Mutating an antibody against a bacterial putative pterin-4-alpha-carbinolamine dehydratase

The target, a putative pterin-4-alpha-carbinolamine dehydratase from bacteria: MATLTQEKCSACNKQSQPANAEEIAELKPQIPEWNLIEVEGEPRLQRTYAFKNFKEALAFTNQIGHLAEAEGHHPALLTEWGKVTVTWWTHTISALHRNDFIMAAKTDEIASSAN

The starting antibody Fv, numbered sequentially along each chain: VH: EVQLVESGGGLVQPGGSLRLSCAASGFTFSYAWMNWVRQAPGKGLEWVGEIDNEGADSTTHYAESVKGRFTISRDDSKNSLYLQMNSLKTEDTAVYYCARDQRVLPLNPNYPLKPAPWGQGTTVTVSS VL: DIVMTQTPLSLSVTPGQPASISCKSSQSLVTGNGYNMLNWVLQKPGQSPQRLIYEASNRYSGVPDRFSGSGSGTDFTLKISRVEAEDVGVYYCMQNLEYLTFGQGTKLEIK

Predicted complex (target, then binder):
């Protein structure tokens, strides 16, 4: 099984298949610190990262932004003094897609490489 | 698997110059905040300076004792950190280490940080 | 600049006995969001430094639970509940709130 951080996002449209319960059960343990949440009926992956100041929170936000552009899959980013909340979901299918798990794992890799 | 390897140390006379390198592997170097730390013979650890990661525009900061004489740079395409040392003094004699610094504060105690290793260091000797 | 002061500078300990090292900073090491930016590092003889404790009290993965850190603000303590032969070396506290600053080091020896 390939690790999520080594995968690339695939193209996604309205006909794309959501991650099913079996796939989620396989993928979620690879990103254990991410929360599976629901917002207005849509499932999302969300994690909050803490920092000692705004400068470092912004640097982290910038790195995620660069990742999102390179992969063609984009998150919600909330940058505050001393924390960044990152949310991944696939809007076009109103569900989670494998891409969201790929991007969550790559987001964790940014954090681990900064430490 | 994370590795940092310093090189470029040697014997140099006061007033001379030397360039140190730090080769990084096992992590994405452009995400890392990097430091140089030195240790004079028989003495404690002393911070030399830092360079911010790519997301913070690779800005540099230096200890007062080396400001104006030392320059830190990085080449993220080569996973390499550099220390250019000019106008060397006998007080600069030390083992020089490169190291990552912690920037993400973990919120969950069930997932402790893995310790980023220090390199083995490279020895700089400044003497007549 | 933040100054870090360690006491004692040298300890000689019988194996199996506890050890305690104090570290004081010239300024509070607490971030605006409540984190204590104080670390403990060990340098064993002939080796590079290795990380023990981050954020005052958190052990890095793989660090034995006989090591514990405590304190906040300006006063911090590293304790070893039962010293073993492999624990010999120089212990440094290090702040990473504003750049890095190290204490002078505490040399731990076995009696």
């Amino acid at each position: 099984m390939a690790t999520l951080t080594q995968e690339k996002c695939s193209a996604c449209n309205k006909q794309s298949q959501p991650a099913n319960a079996e796939e989620i059960a396989e993928l979620k343990p690879q990103i254990p610190e991410w929360n599976l949440i629901e917002v207005e009926g849509e499932p999302r992956l969300q994690r909050t990262y803490a920092f000692k100041n705004f400068k470092e929170a912004l640097a982290f936000t910038n790195q995620i932004g660069h990742l999102a552009e390179a992969e063609g899959h984009h998150p919600a980013l909330l940058t505050e003094w001393g924390k960044v909340t990152v949310t991944w979901w696939t809007h076009t299918i109103s569900a989670l897609h494998r891409n969201d798990f790929i991007m969550a794992a790559k987001t964790d890799e940014i954090a681990s490489s900064a430490n | 698997e994370v590795q940092l390897v310093e090189s470029g140390g040697g014997l140099v006379q006061p007033g001379g110059s030397l360039r140190l390198s730090c080769a990084a592997s096992g992590f994405t170097f452009s995400y890392a905040w990097m430091n140089w730390v030195r240790q004079a013979p028989g003495k404690g650890l002393e911070w030399v300076g830092e360079i911010d990661n790519e997301g913070a525009d690779s800005t540099t900061h230096y200890a007062e004792s080396v400001k104006g004489r030392f320059t830190i740079s990085r080449d993220d395409s080569k996973n390499s950190l550099y220390l250019q040392m000019n106008s060397l003094k006998t007080e600069d004699t030390a083992v020089y280490y490169c190291a990552r610094d912690q920037r993400v504060l973990p919120l969950n105690p069930n997932y402790p940080l893995k310790p980023a290793p220090w390199g083995q260091g490279t020895t700089v000797t400044v003497s007549s | 600049d933040i100054v870090m002061t360690q006491t004692p500078l040298s300890l000689s300990v019988t194996p199996g006995q506890p050890a305690s090292i104090s570290c004081k900073s010239s300024q509070s090491l607490v971030t605006g969001n409540g984190y204590n930016m104080l670390n403990w590092v060990l340098q064993k003889p002939g080796q590079s430094p290795q990380r023990l404790i981050y954020e005052a009290s958190n052990r890095y993965s793989g660090v034995p639970d006989r090591f514990s850190g405590s304190g906040s603000g300006t006063d911090f303590t590293l304790k070893i509940s039962r010293v073993e032969a492999e624990d010999v070396g120089v212990y440094y506290c290090m702040q990473n709130l504003e750049y890095l600053t190290f204490g002078q080091g505490t040399k731990l020896e076995i009696k």

Every structure and outcome here is a computed prediction, and none comes from measurement.

Heavy-chain A56, in CDR-H2, only grazes target K55 and A59. What does the mutation A56K do? It is predicted to impair binding, so the starting design remains the running best. The lysine finds no steady partner. Heavy-chain D52 loses its salt bridge to target K55, and heavy-chain Y31 and E54 let go of target Q63, although contacts appear elsewhere with target K52 and N115. A long, positive side chain near target K55 probably disturbs the neighboring interactions.

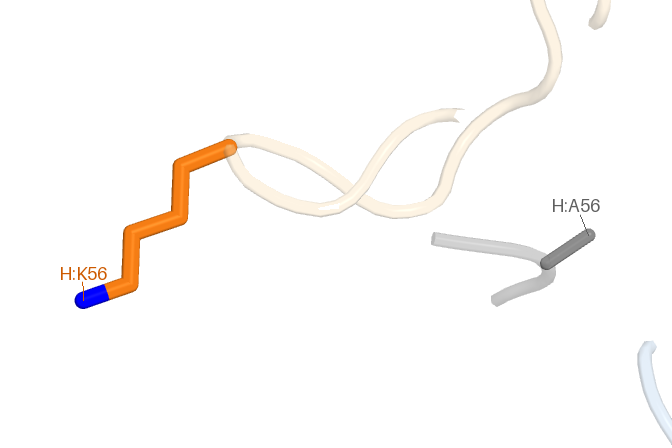
Heavy-chain A56K, with the old binder laid onto the new pose, the old side chain gray and the new one orange; target residues, blue in these close-ups, are too distant to be drawn here. These views use one predicted model apiece and draw its polar contacts as dashes; the text goes by what most predictions agree on, which may be fewer bonds.

In CDR-H3, heavy-chain V104 nestles against target Y49, F51 and A111, and its backbone hydrogen-bonds to target N115. How does V104F fare? This mutation is also predicted to impair binding and is dropped. The phenylalanine keeps the hydrogen bond and rests against target Y49, A111 and N115, but loses F51. The site seems to suit a compact, branched side chain better than an aromatic ring.

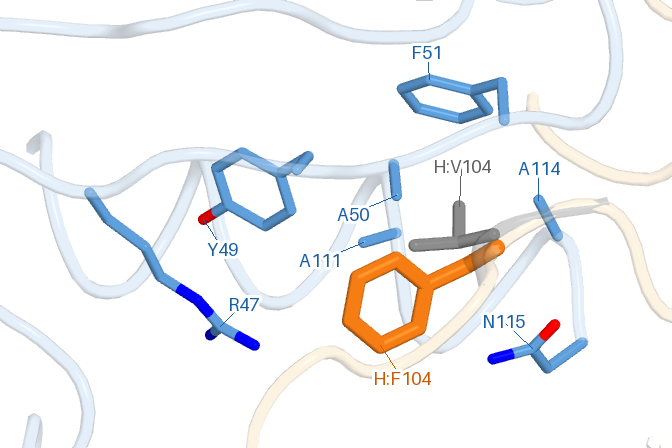
Heavy-chain V104F among target residues including Y49, F51, A111 and N115.

Heavy-chain L107, further along CDR-H3, lies against target T48 and A50. What happens when L107A shortens it? Predicted binding stays about the same, and the running best keeps its leucine. The alanine has no steady contact with the target, which suggests that the leucine's contacts contribute little.

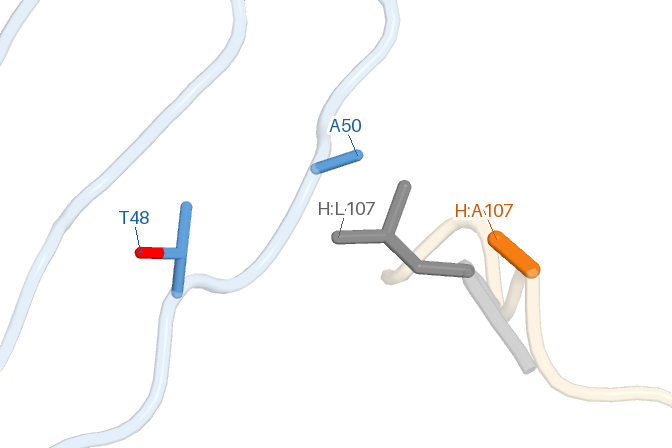
Heavy-chain L107A beside target T48 and A50.

Heavy-chain L105, also in CDR-H3, makes a backbone-to-backbone hydrogen bond with target A50 and lies along target A50, F51 and K52. What follows from L105H? It is predicted to impair binding severely and is discarded. The variant cannot be placed on the target with confidence, so its contacts are unknown. A polar, flat histidine may be a poor substitute for a nonpolar side chain that helps seat this stretch of backbone.

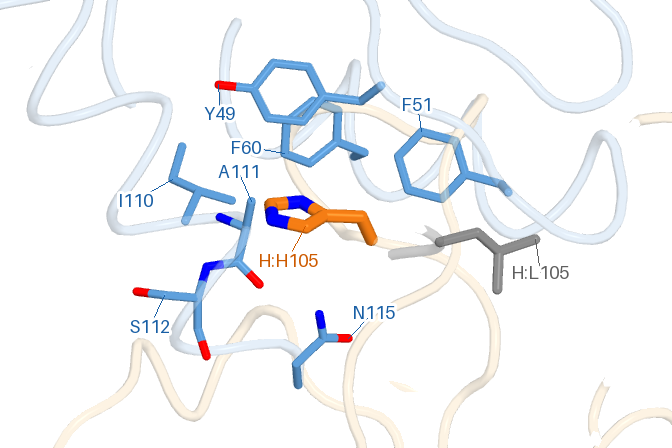
Heavy-chain L105H, laid onto the earlier design's pose, with target residues including Y49, F51, F60 and A111.

Heavy-chain D101, near the start of CDR-H3, just brushes target A114 and N115. What is the effect of removing its charge with D101S? The mutation is predicted to improve binding and enters the running best. The serine has the same marginal contacts, so these do not explain the gain. One possibility is that a neutral side chain costs less than a carboxylate to shield from water near the end of the target chain.

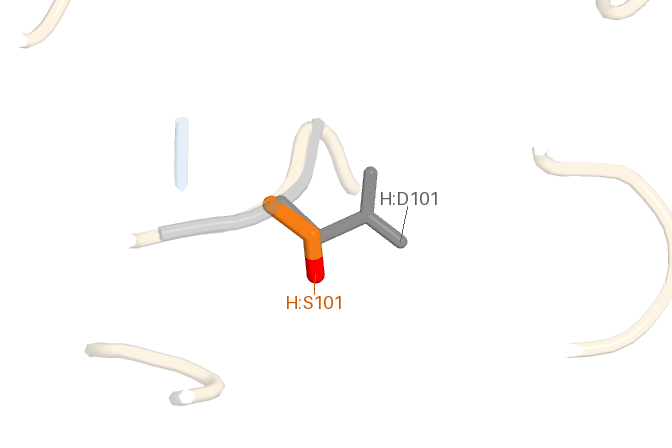
Heavy-chain D101S, with no target residue near enough to be drawn.

Light-chain Y35, in CDR-L1, leans on target A50. What comes of deleting its hydroxyl with Y35F? Binding is predicted to improve, and the mutation is carried forward alongside heavy-chain D101S. The ring still meets target A50, with no new contact to account for the result. A wholly nonpolar ring may simply be the better neighbor for the alanine's methyl group.

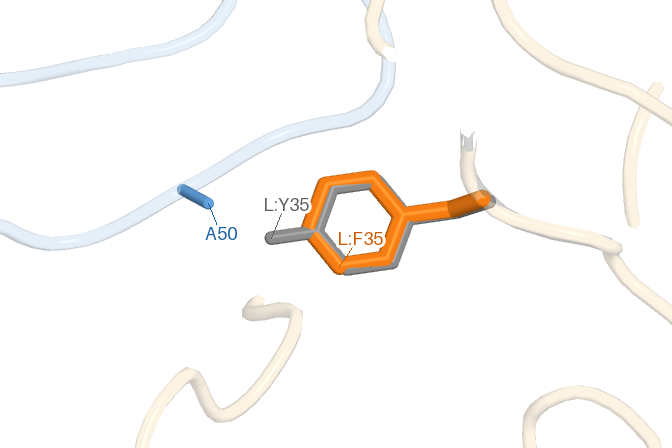
Light-chain Y35F next to target A50.

Heavy-chain L113, late in CDR-H3, touches target N115. How does L113F compare with the running best? It is predicted to impair binding sharply, so the leucine stays. The phenylalanine still touches target N115, and the contacts offer no explanation. Perhaps the larger, stiffer ring interferes with the shape of the loop.

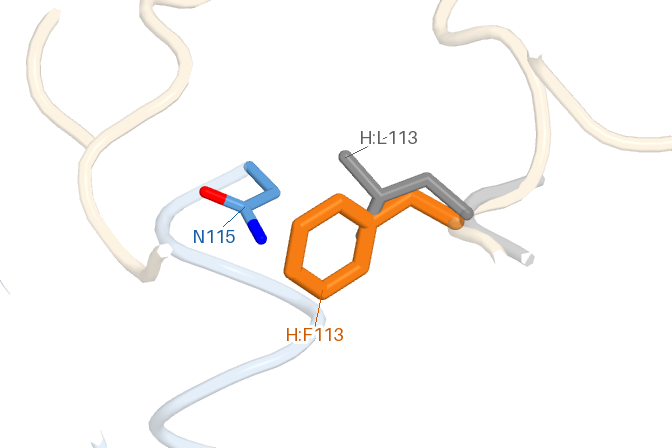
Heavy-chain L113F with target N115.

This step returns to heavy-chain V104, with its side chain against target Y49, F51 and A111 and its backbone bonded to target N115. What does V104Q do there? Binding is predicted to be greatly impaired, and the valine is retained. The glutamine reaches target Y49 and A111 but loses F51 and the hydrogen bond, while heavy-chain F27, T28 and Y31 all part from target S113. A longer, polar side chain probably fits this hydrophobic site badly enough to unsettle CDR-H1 too. Both replacements of the valine lose target F51, which points to a need for matching shape.

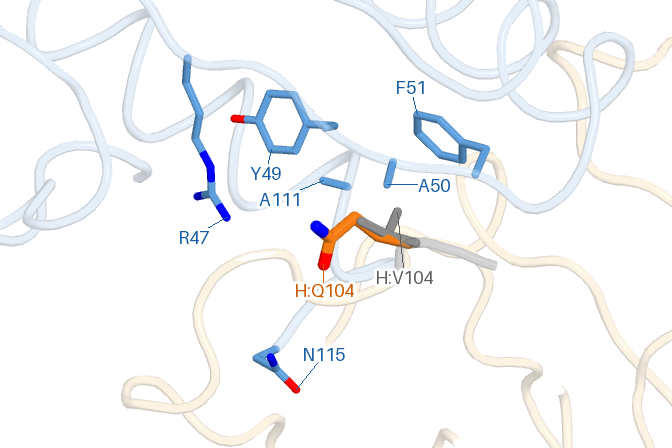
Heavy-chain V104Q among target residues including Y49, F51, A111 and N115.

Heavy-chain N53, in CDR-H2, has only glancing contact with target A59 and Q63. What if N53L makes it nonpolar? The mutation is predicted to impair binding severely and is set aside. No reliable pose emerges from which to read new contacts. Since the asparagine hardly engages the target, its value may lie in supporting the conformation of its own loop.

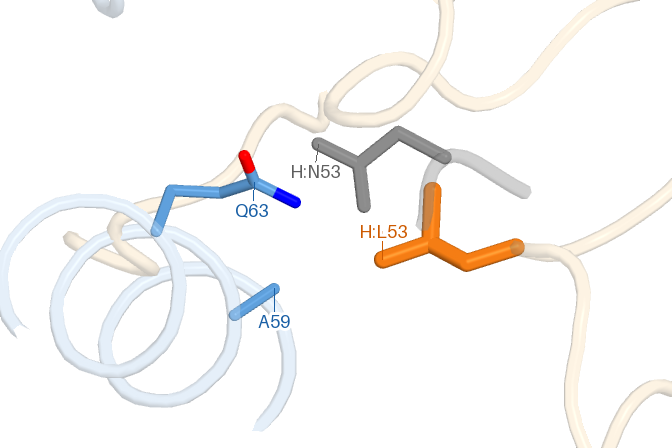
Heavy-chain N53L, laid onto the earlier design's pose, near target A59 and Q63.

Heavy-chain N108, in CDR-H3, skims target E33. How does the design respond to N108Y? This step is predicted to impair binding by a wide margin, leaving the running best unchanged. The tyrosine makes no lasting target contact, and the antibody shifts its position. Heavy-chain E54 loses target Q63, heavy-chain V104 loses target Y49, and heavy-chain Y111 loses target P32. The loop apparently cannot accommodate the bulky ring while holding its place.

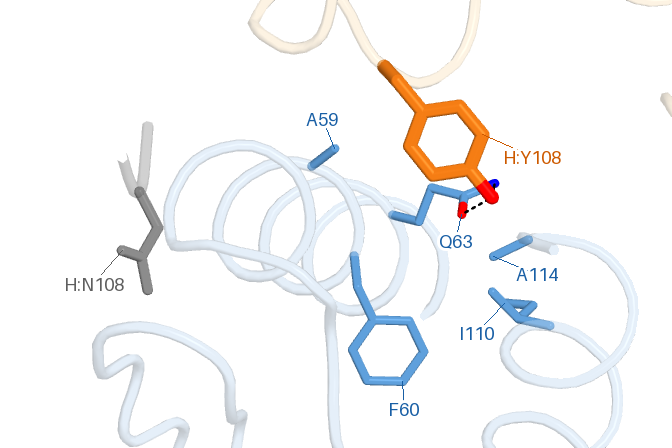
Heavy-chain N108Y, with the old binder laid onto the new pose, and target A59, F60, Q63, I110 and A114.

Heavy-chain S30, in CDR-H1, lies just within reach of target Q63. What does S30R bring? It is predicted to improve binding, and it joins heavy-chain D101S and light-chain Y35F in the running best. The arginine itself still only grazes target Q63, but its neighbors gain contacts. Heavy-chain T28 hydrogen-bonds to target E109, heavy-chain Y31 rests against that same glutamate, and the backbone of heavy-chain G55 bonds to target Q63. The benefit looks indirect, perhaps through a small adjustment of the loop or a more favorable charge on the loop facing target E109.

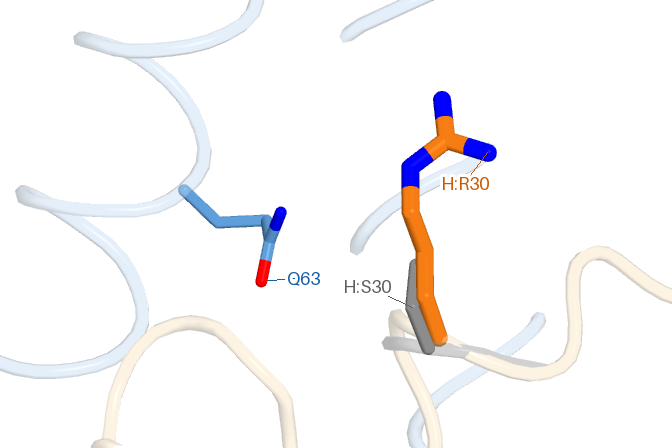
Heavy-chain S30R beside target Q63.

Heavy-chain L107 still lies against target T48 and A50. What happens with L107N? The mutation is predicted to impair binding greatly and is not kept. The asparagine leaves those residues and merely brushes target E33. Heavy-chain Y31 also loses target E109, and heavy-chain G55 loses its bond to target Q63. Because alanine gives up the leucine's contacts at little cost in the starting design, lost packing alone is an unlikely cause. More probably, the polar amide favors a different arrangement of the loop.

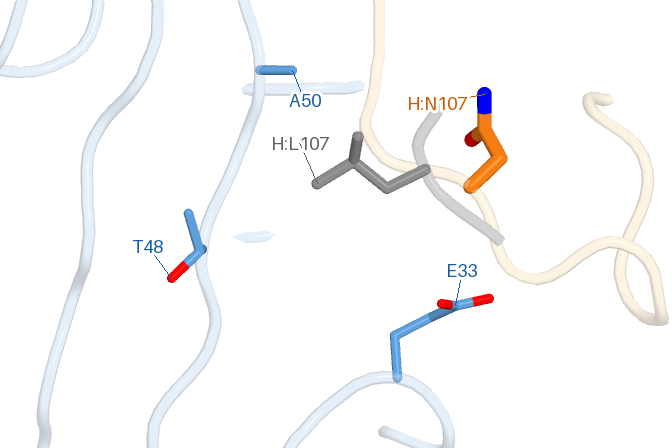
Heavy-chain L107N with target E33, T48 and A50.

In the running best, heavy-chain A56 makes only faint contact with target A59. What is the result of A56I? Binding is predicted to be impaired, so the alanine remains. The isoleucine does settle against target K55 and A59, but heavy-chain E54 and G55 lose their hydrogen bonds to target Q63, and heavy-chain Y31 loses target E109. Lysine and isoleucine both cost heavy-chain E54 its bond despite their different chemistry, which suggests that size is the shared problem.

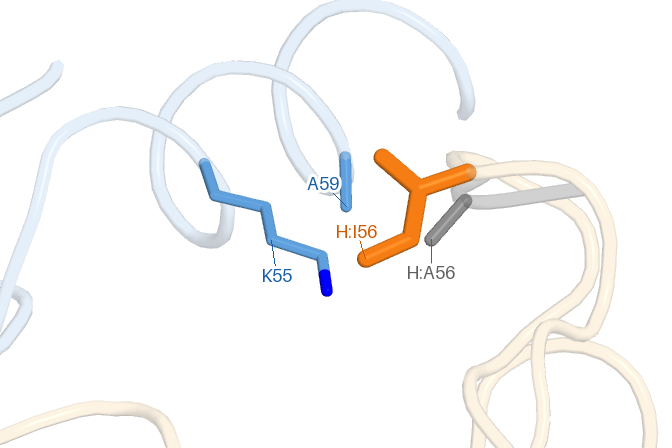
Heavy-chain A56I next to target K55 and A59.

Heavy-chain R103, in CDR-H3, lies against target E56 and forms a salt bridge with it, while sitting near the like charge of target K52. Its backbone hydrogen-bonds to target A114 and N115. What does R103N change? Predicted binding is essentially unmoved, and the arginine stays in the running best. The asparagine hydrogen-bonds to target E56 and preserves the backbone bonds. Heavy-chain W33 trades target A59 and A114 for K55 and E56, and heavy-chain G55 loses its bond to target Q63. Relief from the repulsion with target K52 may offset the lost salt bridge.

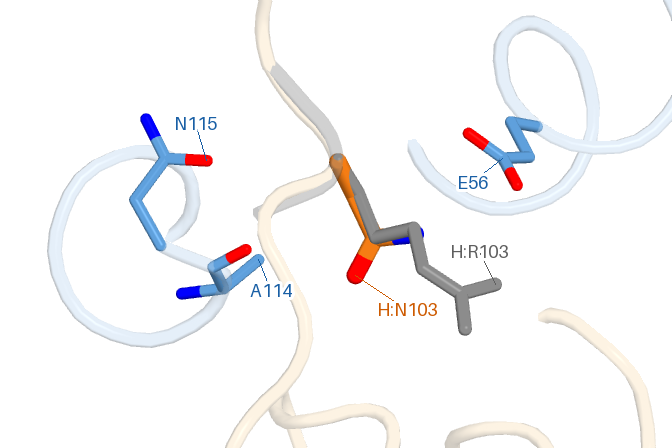
Heavy-chain R103N with target E56, A114 and N115.

Heavy-chain Y31, in CDR-H1, spreads across target Q63, E109, I110 and S113. How does Y31I perform? It is predicted to impair binding and is left behind. The isoleucine keeps target Q63, I110 and S113 and exchanges E109 for A114. Heavy-chain R30 gains a hydrogen bond to target Q63, but heavy-chain T28 loses its bond to target E109, and heavy-chain F27 and W33 lose target S113 and A114, respectively. The tyrosine's broad ring probably spans this helical surface better and helps position its neighbors.

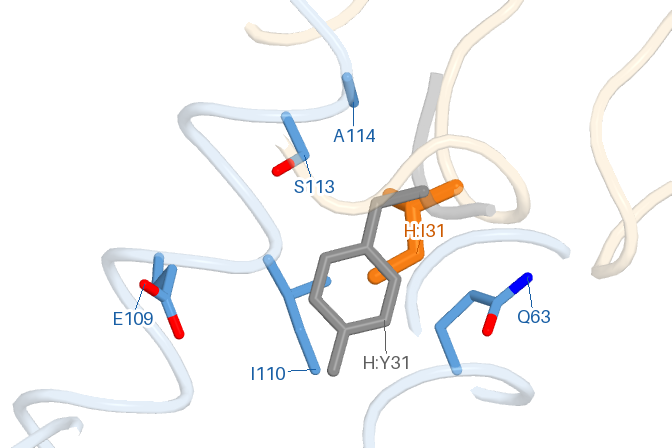
Heavy-chain Y31I among target Q63, E109, I110, S113 and A114.

Heavy-chain S101, introduced earlier, lightly touches target A114 and N115. What does the extra methyl group of S101T do? It leaves predicted binding about level, and the serine is kept. The threonine's contacts are just as faint. Nearby, heavy-chain R103 swaps its backbone bond to target A114 for a packing contact and lies less snugly against target E56, while heavy-chain R100 comes away from target S113. Either small, neutral hydroxyl side chain seems acceptable here.

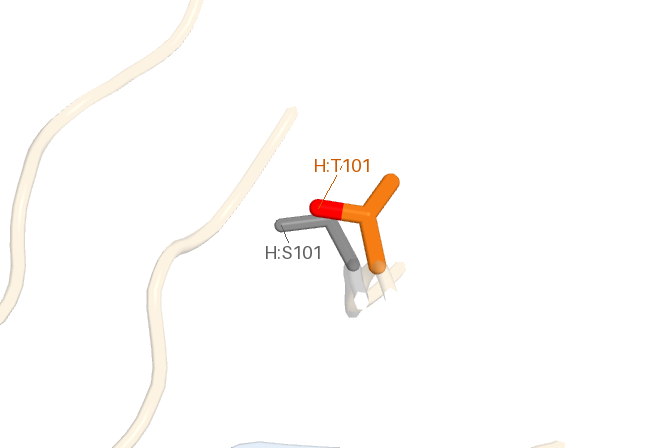
Heavy-chain S101T, with no target residue close enough to appear.

The best design overall carries heavy-chain S30R and D101S with light-chain Y35F. Together they are predicted to improve binding greatly over the start, and the interface is modelled with confidence.

Its sequence: VH: EVQLVESGGGLVQPGGSLRLSCAASGFTFRYAWMNWVRQAPGKGLEWVGEIDNEGADSTTHYAESVKGRFTISRDDSKNSLYLQMNSLKTEDTAVYYCARSQRVLPLNPNYPLKPAPWGQGTTVTVSS VL: DIVMTQTPLSLSVTPGQPASISCKSSQSLVTGNGFNMLNWVLQKPGQSPQRLIYEASNRYSGVPDRFSGSGSGTDFTLKISRVEAEDVGVYYCMQNLEYLTFGQGTKLEIK

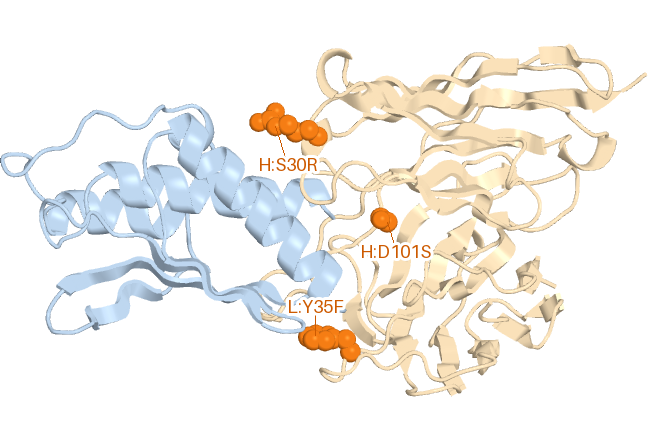
The whole final complex, with the target pale blue, the antibody pale orange and the side chains that differ from the start as orange spheres.

Against this target, the predictions favor a closely fitted, nonpolar CDR-H3. Heavy-chain V104 supplies a compact side chain for target Y49, F51 and A111, heavy-chain L105 lies along target A50 to K52 with a backbone hydrogen bond, and heavy-chain L113 meets target N115. On the target's helices, they favor the broad ring of heavy-chain Y31 and an intact polar network, linking heavy-chain D52 to target K55, heavy-chain E54 and G55 to target Q63, and heavy-chain T28 to target E109.

The predicted gains come from positions with little direct contact: arginine at heavy-chain 30, a small neutral residue such as serine or threonine at heavy-chain 101, and a ring without a hydroxyl at light-chain 35. There is some latitude at heavy-chain 103, where arginine and asparagine both engage target E56, and at heavy-chain 107, which accepts alanine though not asparagine. The predictions argue against polar replacements at heavy-chain 104 and 105, aromatic bulk at heavy-chain 104, 108 and 113, larger side chains at heavy-chain 56, and leucine in place of heavy-chain N53. They also suggest that a residue with almost no target contact can still matter a great deal, probably by shaping the loop around it.